Mutating a minibinder against a sensory rhodopsin transducer

The surface covered by the binder on this sensory rhodopsin transducer from Bacteroidota consisted mostly of loops, along with part of a strand and a short helical turn, and it mixed acidic side chains with hydrophobic ones. The starting binder, 89 residues long, met it with its third and fourth helices and the loop between them. All the structures and binding effects described here were predicted by computation, not measured.

Target sequence: MTNNPVPSSIHGHTRWVIPGGCIPLDSHGPEPDCTSRDELIILNTHDEDAAVALHVYYAERPPVGPYRIRVPARRIRCIRCNDLIDPEALPLDTPYALTLTADRPVFVQFIQRYFGQHQRYAHPLVAYPIGD

Starting binder: GERRRKEELKELLRRIIFLLDELEDGDISDDTREEIIREVREIVEEFVRTYGREYLQDLMILRHIMYNGDNEYIEVKKRFIERFIKEIE

Predicted structure:
Amino acid sequence: MTNNPVPSSIHGHTRWVIPGGCIPLDSHGPEPDCTSRDELIILNTHDEDAAVALHVYYAERPPVGPYRIRVPARRIRCIRCNDLIDPEALPLDTPYALTLTADRPVFVQFIQRYFGQHQRYAHPLVAYPIGD
Amino acid sequence: GERRRKEELKELLRRIIFLLDELEDGDISDDTREEIIREVREIVEEFVRTYGREYLQDLMILRHIMYNGDNEYIEVKKRFIERFIKEIE
């Protein structure tokens, strides 16, 4: 029996949707550790870099993108949506959705972190892989 | 008045652009880099304290990205600030 250097059971997707994002405006505590934020975590299990493009969808205006991200071979990258400002920043306290396309299969996790005056939480939100 | 206050805000935003340009200089020492970053963050905190009611969205976004610390975004940060200056006019 031959082994694959990248195990065949570890196979991501090239397309993902995160339908529920919202960067909290309310943020208390030292920056950047206590910045209320939406985080996108992308795992690249392949031997070559992954090129990722995001588009941000809103309720009342056209989508914006692409936001371009590189994830190095055999690495993760954690990106705050707060830092997505090219082509334009995402407004705070504003619901949005993300679509993600990659030139090779990746795995995606999405987390909201809230640092309010009286409450703090980390809430994983669903990222939907889209079949090929 | 309001006109003078807007001009003061724009001048401070231009100061940040100048400081970001200095961060792109490959010849600066690590100590100089840290000093520049600290000055940028001090200016940003003054903005939030002084102007947060009028420009809350843009100032909070500016605050978020200036604590990023990542040089790869310097040109993008400048572009954001230039758009912010235009909105004040």

Each mutant was built on, and compared with, the best design so far, called the reference. Mutations always refer to the binder.

1. R63K/I65N/Y67N/R79H, written hereafter in the form R63→K/I65→N/Y67→N/R79→H, was predicted to be strongly deleterious. In the starting design, R63 and Y67 had rested against target E31, with R63 also forming a salt bridge to it, while I65 had covered target I85 and R79 had paired with target D86. The mutant could not be docked with confidence, so its contacts were unknown. Giving up hydrophobic surface and a positive charge together may have been too much.

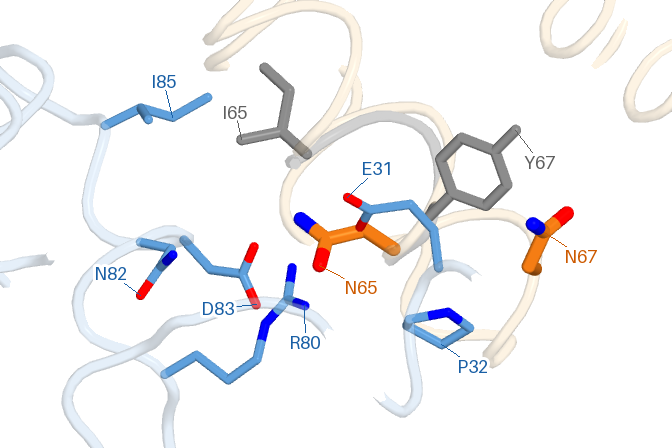
I65→N and Y67→N laid onto the earlier pose near target E31, P32 and I85, with old side chains in gray, new ones in orange and target residues in blue. Each close-up shows one of several predicted models, with close polar atoms joined by dashes; the text counts only contacts that most of the models share.

2. With R63→K/V76→A, the modelled interaction got stronger. K63 still lay against target E31 but lacked the arginine's salt bridge. V76 had touched target I85 and D86, whereas A76 touched only I85. Lost contacts do not explain a gain, although a smaller residue at 76 may have let helix 4 sit more comfortably. This mutant became the reference.

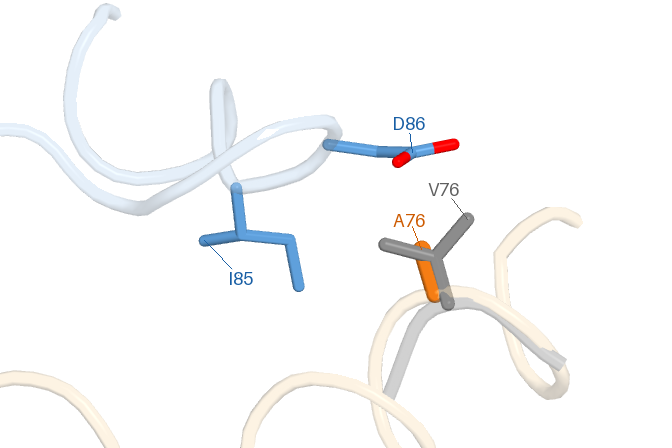
V76→A beside target I85 and D86.

3. F47→A/K63→R/H64→S/R79→K was predicted to be beneficial. Arginine at 63 restored the salt bridge to target E31, and K79 preserved the one to target D86. S64 kept the backbone hydrogen bond with target R80, but gave up the histidine's packing on target T35 and L92 and its hydrogen bond to N82. Position 47, in helix 2, had no lasting target contact either way. The recovered charge pair may have helped, but no mutation was tested alone. All four were carried forward.

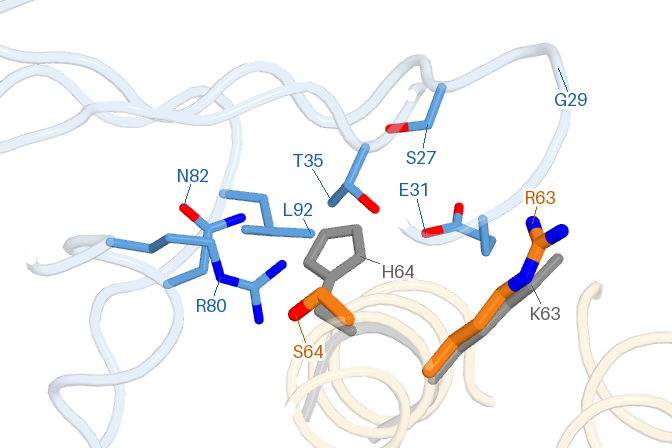
H64→S and K63→R with target E31, T35, R80, N82 and L92.

4. Q57→I/I65→M/Y67→V/Y73→H was far inferior by the score, and no reliable complex emerged. In the reference, Q57 had hydrogen-bonded to the backbone of target L92, which an isoleucine side chain cannot do. I65 had lain against target I85, Y67 against target E31 and P32, and Y73 against target D83. With all of these disturbed at once, the damage could not be localized.

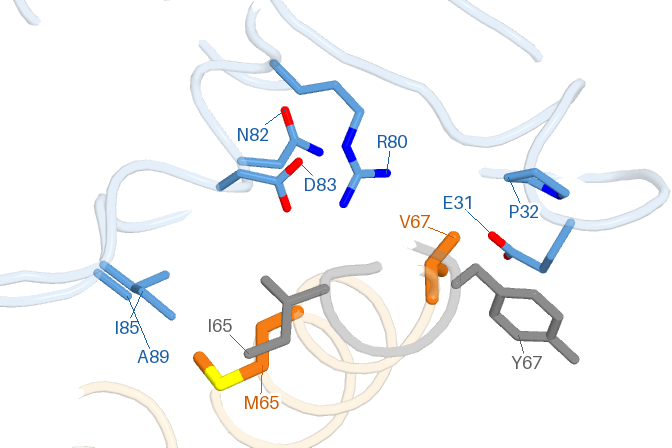
I65→M and Y67→V near target E31, P32 and I85.

5. The modelled interaction got much weaker with L56→F/S64→D/Y73→F/K77→Y. Both phenylalanines kept their predecessors' partners, target L25 and D83 respectively. D64 traded the backbone hydrogen bond with target R80 for a salt bridge, and Y77 hydrogen-bonded to target D83 and packed on I85, which the lysine had only grazed. However, binder N68 left target D83 for P32 and T35, and binder R63 stopped packing on target E31. The attractive new contacts seem to have come at the expense of established ones.

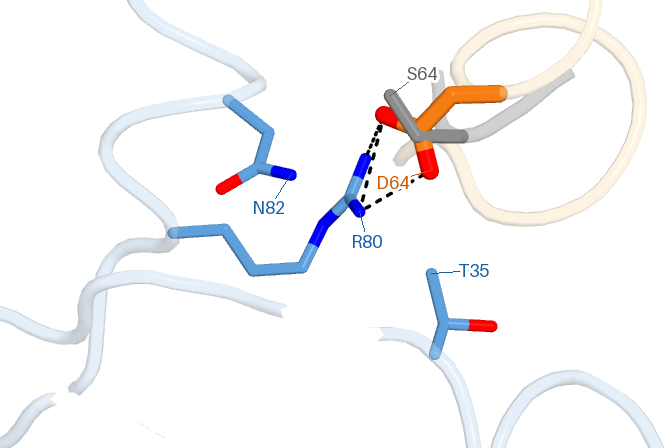
S64→D with target T35, R80 and N82.

6. E72→D/Y73→D was predicted to be neutral. E72 had formed a salt bridge with target R77 and Y73 had leaned on target D83, but neither aspartate held a steady contact. Since removing both interactions made little difference, this stretch at the start of helix 4 probably contributed little. The reference was unchanged.

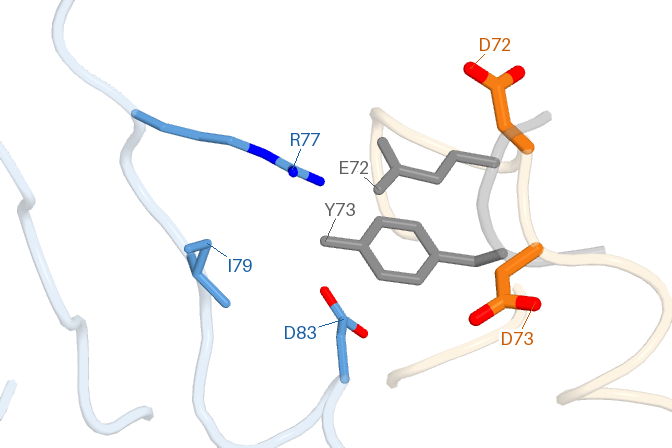
E72→D and Y73→D near target R77, I79 and D83.

7. K79→E/R83→F was predicted to be very harmful. The salt bridge from K79 to target D86 gave way to a pair of neighbouring negative charges. R83 had hydrogen-bonded to the backbone of target I85 and P87, while F83 found no stable partner. Both mutations removed hydrogen-bond donors facing an acidic loop with available carbonyls, a plausible reason for the drop.

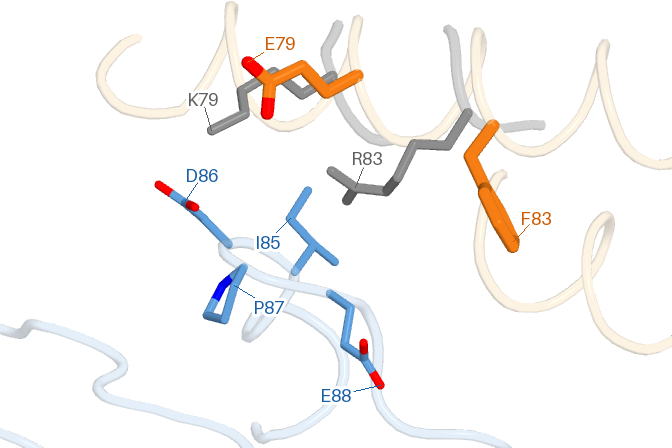
K79→E and R83→F beside target I85, D86, P87 and E88.

8. Q57→A/I61→V/S64→V/N68→H was predicted to be strongly deleterious. A57 lost the hydrogen bond to the backbone of target L92, and the shorter V61 reached L92 but no longer target A89. V64 packed on target N82 without the bond to R80, and H68 touched target D83 without hydrogen-bonding to it. Binder Y73 picked up target I85 and D86, but the salt bridges from binder E72 and K79 disappeared, as did the contact of binder F80 with target A89. The disturbance thus extended into helix 4.

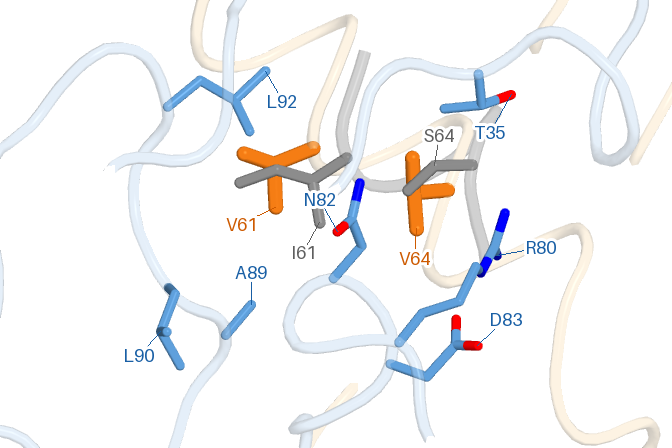
S64→V and I61→V with target R80, N82, A89 and L92.

9. For I61→Q/Y67→H, the modelled interaction became much weaker. Q61 stayed on target L92 and gained a hydrogen bond to the L90 backbone, but lost A89. H67 kept target E31 and let go of P32. Further away, binder K79 and R83 lost their polar links to the target's I85–P87 segment. A polar side chain at 61 may have seated poorly on this hydrophobic patch, though it was not tested separately.

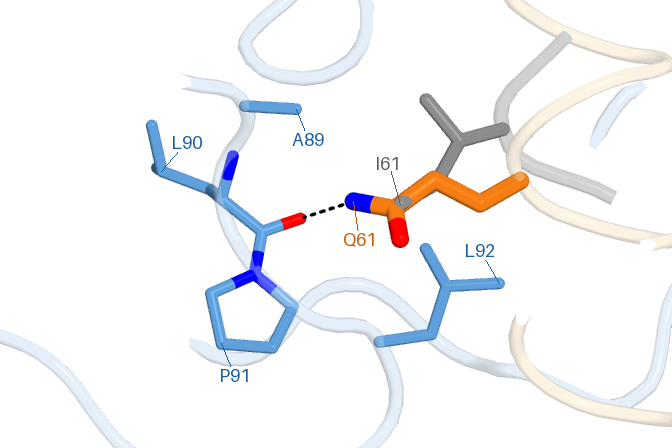
I61→Q beside target A89, L90, P91 and L92.

10. I61→S/R83→G came out far inferior by the score. Serine only brushed target L92, where isoleucine had covered both A89 and L92, and glycine had no side chain to bond to the target backbone at I85 and P87. The binder shifted, and its E72 and K79 salt bridges broke. Glycine also tends to destabilize helices, which may have added to the cost.

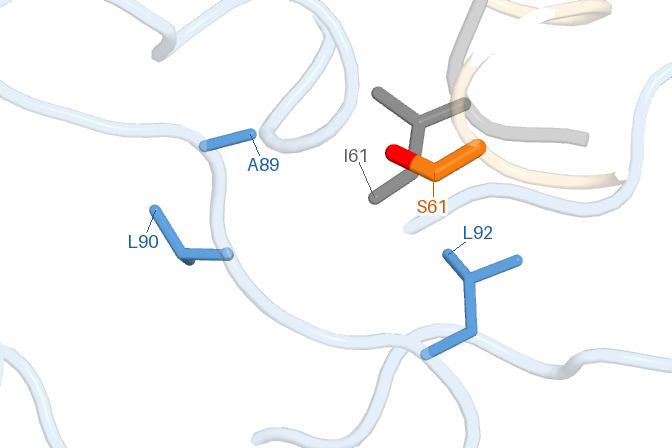
I61→S near target A89, L90 and L92.

11. L56→F/M60→E/A76→M/K79→Y was predicted to be highly deleterious. F56 and M76 stayed on target L25 and I85 respectively, E60 packed on target L92, which M60 had only skimmed, and binder Q57 gained target P91. Against that, Y79 replaced the salt bridge to target D86 with glancing contacts. Binder R63 and N68 lost their packing on target E31 and D83, and binder R83 lost its bond to the target I85 backbone. The extra bulk on helix 4 may have held it away from the loop.

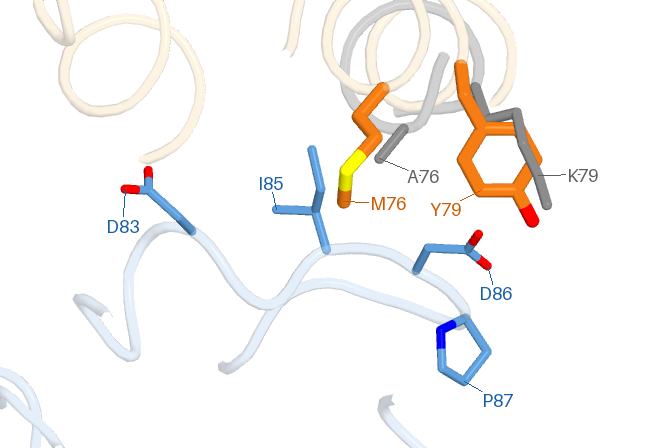
A76→M and K79→Y with target D83, I85, D86 and P87.

12. Q57→N/S64→H/Y67→H/G69→D was predicted to be helpful. N57 kept the amide's hydrogen bond to the target L92 backbone and packed on P91 as well as L92. Histidine at 64 retained the backbone bond with target R80 and recovered the contacts with target T35, L92 and N82. H67 touched target E31 but not P32, and loop position 69 remained without a steady partner. The richer contacts at 57 and 64 were the likeliest source of the gain. Y67→H had also been in mutant 9, which pointed to I61→Q as the more probable problem there. This mutant became the reference.

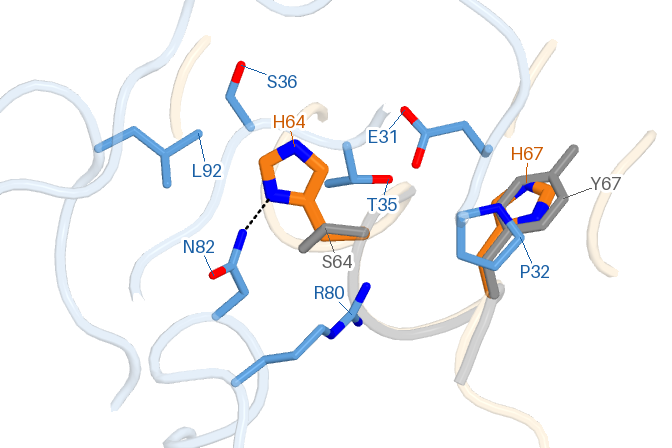
S64→H and Y67→H with target E31, P32, T35, R80, N82 and L92.

13. Y73→E/A76→Y/K79→Y/R83→L was predicted to be severely harmful, and its placement on the target was uncertain. The mutations removed the tyrosine lying on target D83, put a large ring where alanine had met target I85, and eliminated the basic residues that had bonded to target D86 and the nearby backbone. Helix 4 thereby became bulkier and more negative, probably a poor match for an acidic loop.

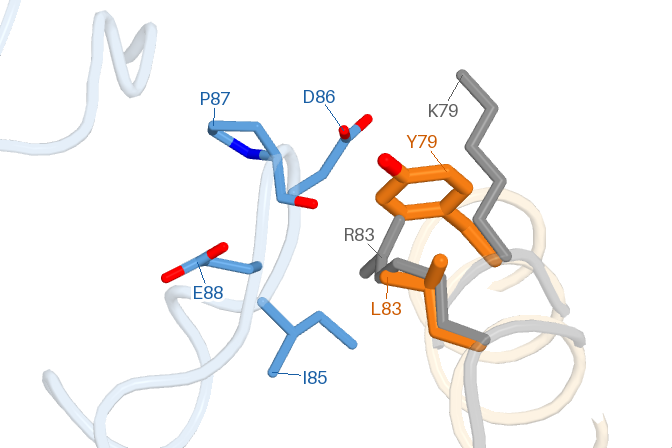
R83→L and K79→Y laid onto the earlier pose near target I85, D86, P87 and E88.

14. The modelled interaction got weaker with I61→Q/N68→S/Y73→D/K79→R. Q61 again exchanged packing on target A89 for a hydrogen bond to the L90 backbone. S68 kept the hydrogen bond to target D83 but lost the packing, and D73 left D83 and sat near the like charge of target D86. R79 maintained the salt bridge to D86. Y73→D had been tolerated in mutant 6, so the lost packing at 61 and 68 seemed the likelier cause, although repulsion could have contributed here.

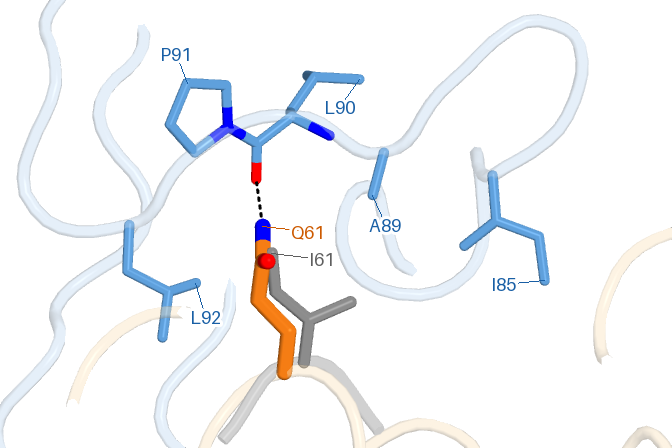
I61→Q with target I85, A89, L90, P91 and L92.

15. N57→V/I65→Q/Y73→W/R83→V was far inferior by the score and yielded no trustworthy pose. Valine could not reproduce the hydrogen bonds that N57 had made to the target backbone at L92, or those from R83 to the backbone at I85 and P87. Glutamine put a polar group where I65 had covered target I85, and tryptophan enlarged the ring next to target D83. Several of these changes could have been responsible.

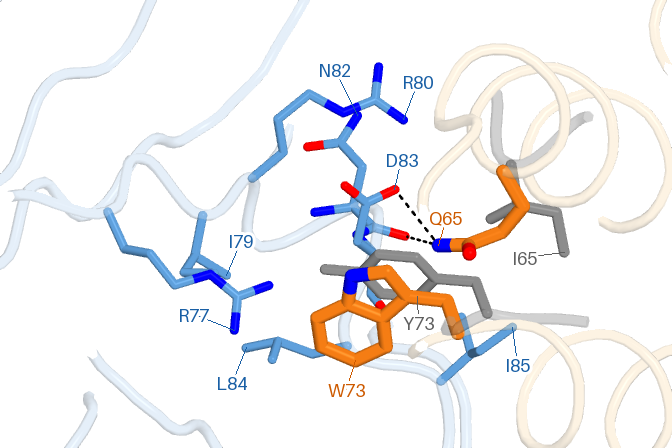
I65→Q and Y73→W near target R77, D83 and I85.

16. L56→M/E72→Y/A76→M/K79→E was predicted to be deleterious. M56 remained on target L25, and M76 reached target D86 as well as I85. Y72 lost the salt bridge to target R77, and binder Y73 came off target D83, but similar losses had been harmless in mutant 6. That left E79, again facing the like charge of target D86, as the main suspect, possibly along with crowding at 76.

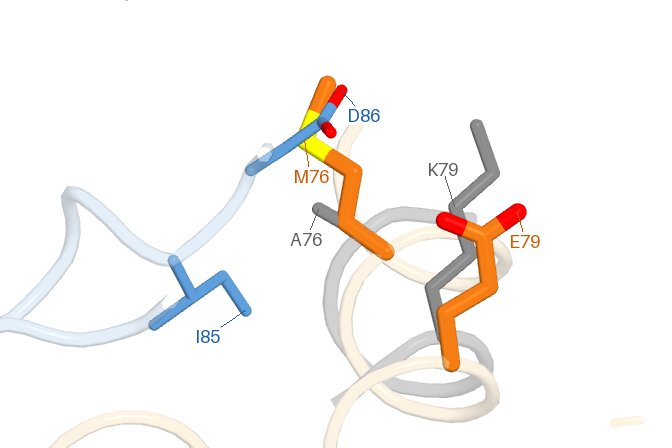
A76→M and K79→E beside target I85 and D86.

17. I61→D/H64→L was predicted to be strongly deleterious, with no dependable binding mode. Aspartate placed a charge where isoleucine had packed on target A89 and L92, and burying a charge is generally costly. Leucine could not replace the histidine's hydrogen bond to target N82. Either change might have unseated the middle of helix 3.

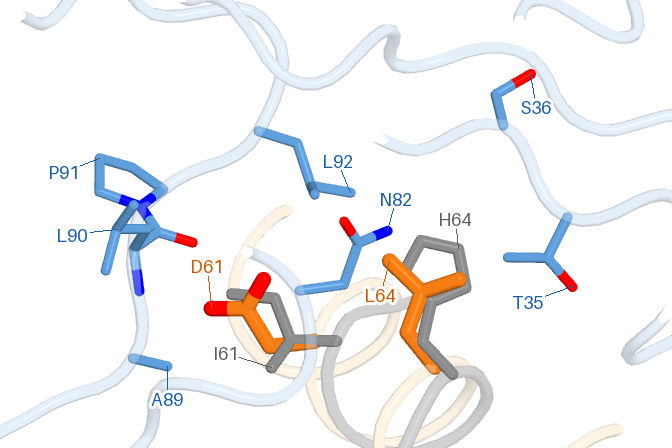
H64→L and I61→D with target T35, N82, A89 and L92.

The best design overall was mutant 12, which had a confidently predicted interface and was far superior to the start by the score. Its net changes were F47→A/Q57→N/Y67→H/G69→D/V76→A/R79→K, since positions 63 and 64 had returned to their original residues.

Final binder: GERRRKEELKELLRRIIFLLDELEDGDISDDTREEIIREVREIVEEAVRTYGREYLNDLMILRHIMHNDDNEYIEAKKKFIERFIKEIE

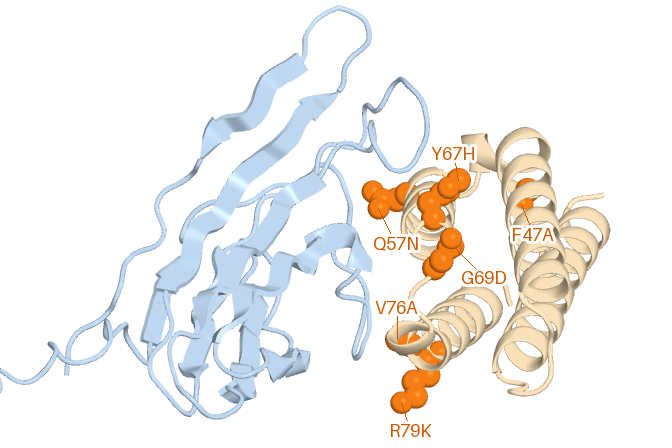
The whole final complex, with the target in pale blue, the binder in pale orange and side chains that differ from the start as orange spheres.

Because mutations always came in groups, the preferences at single positions remained inferences. The predictions favored a hydrophobic core of binder I61 on target A89 and L92 and binder I65 on target I85, flanked by binder L56 and M60 on target L25 and binder F80 on target A89. Every mutant that replaced either isoleucine fared worse, even with valine or methionine.

Around that core, they favored an amide at binder position 57 for the target L92 backbone, histidine at 64 for target T35, R80 and N82 (serine was also workable), and asparagine at 68 for target D83. Helix 4 did best with a small residue at 76, lysine or arginine at 79 for target D86, and arginine at 83 for the target backbone at I85 and P87. The demands were looser near target E31, which accepted arginine or lysine at binder 63 and tyrosine or histidine at 67, and the contacts from binder 72 and 73 appeared dispensable. The changes to avoid, by these predictions, were polar or smaller residues in the core, bulk at 76, an acid facing target D86, and nonpolar replacements for the side chains that hydrogen-bonded to the target backbone.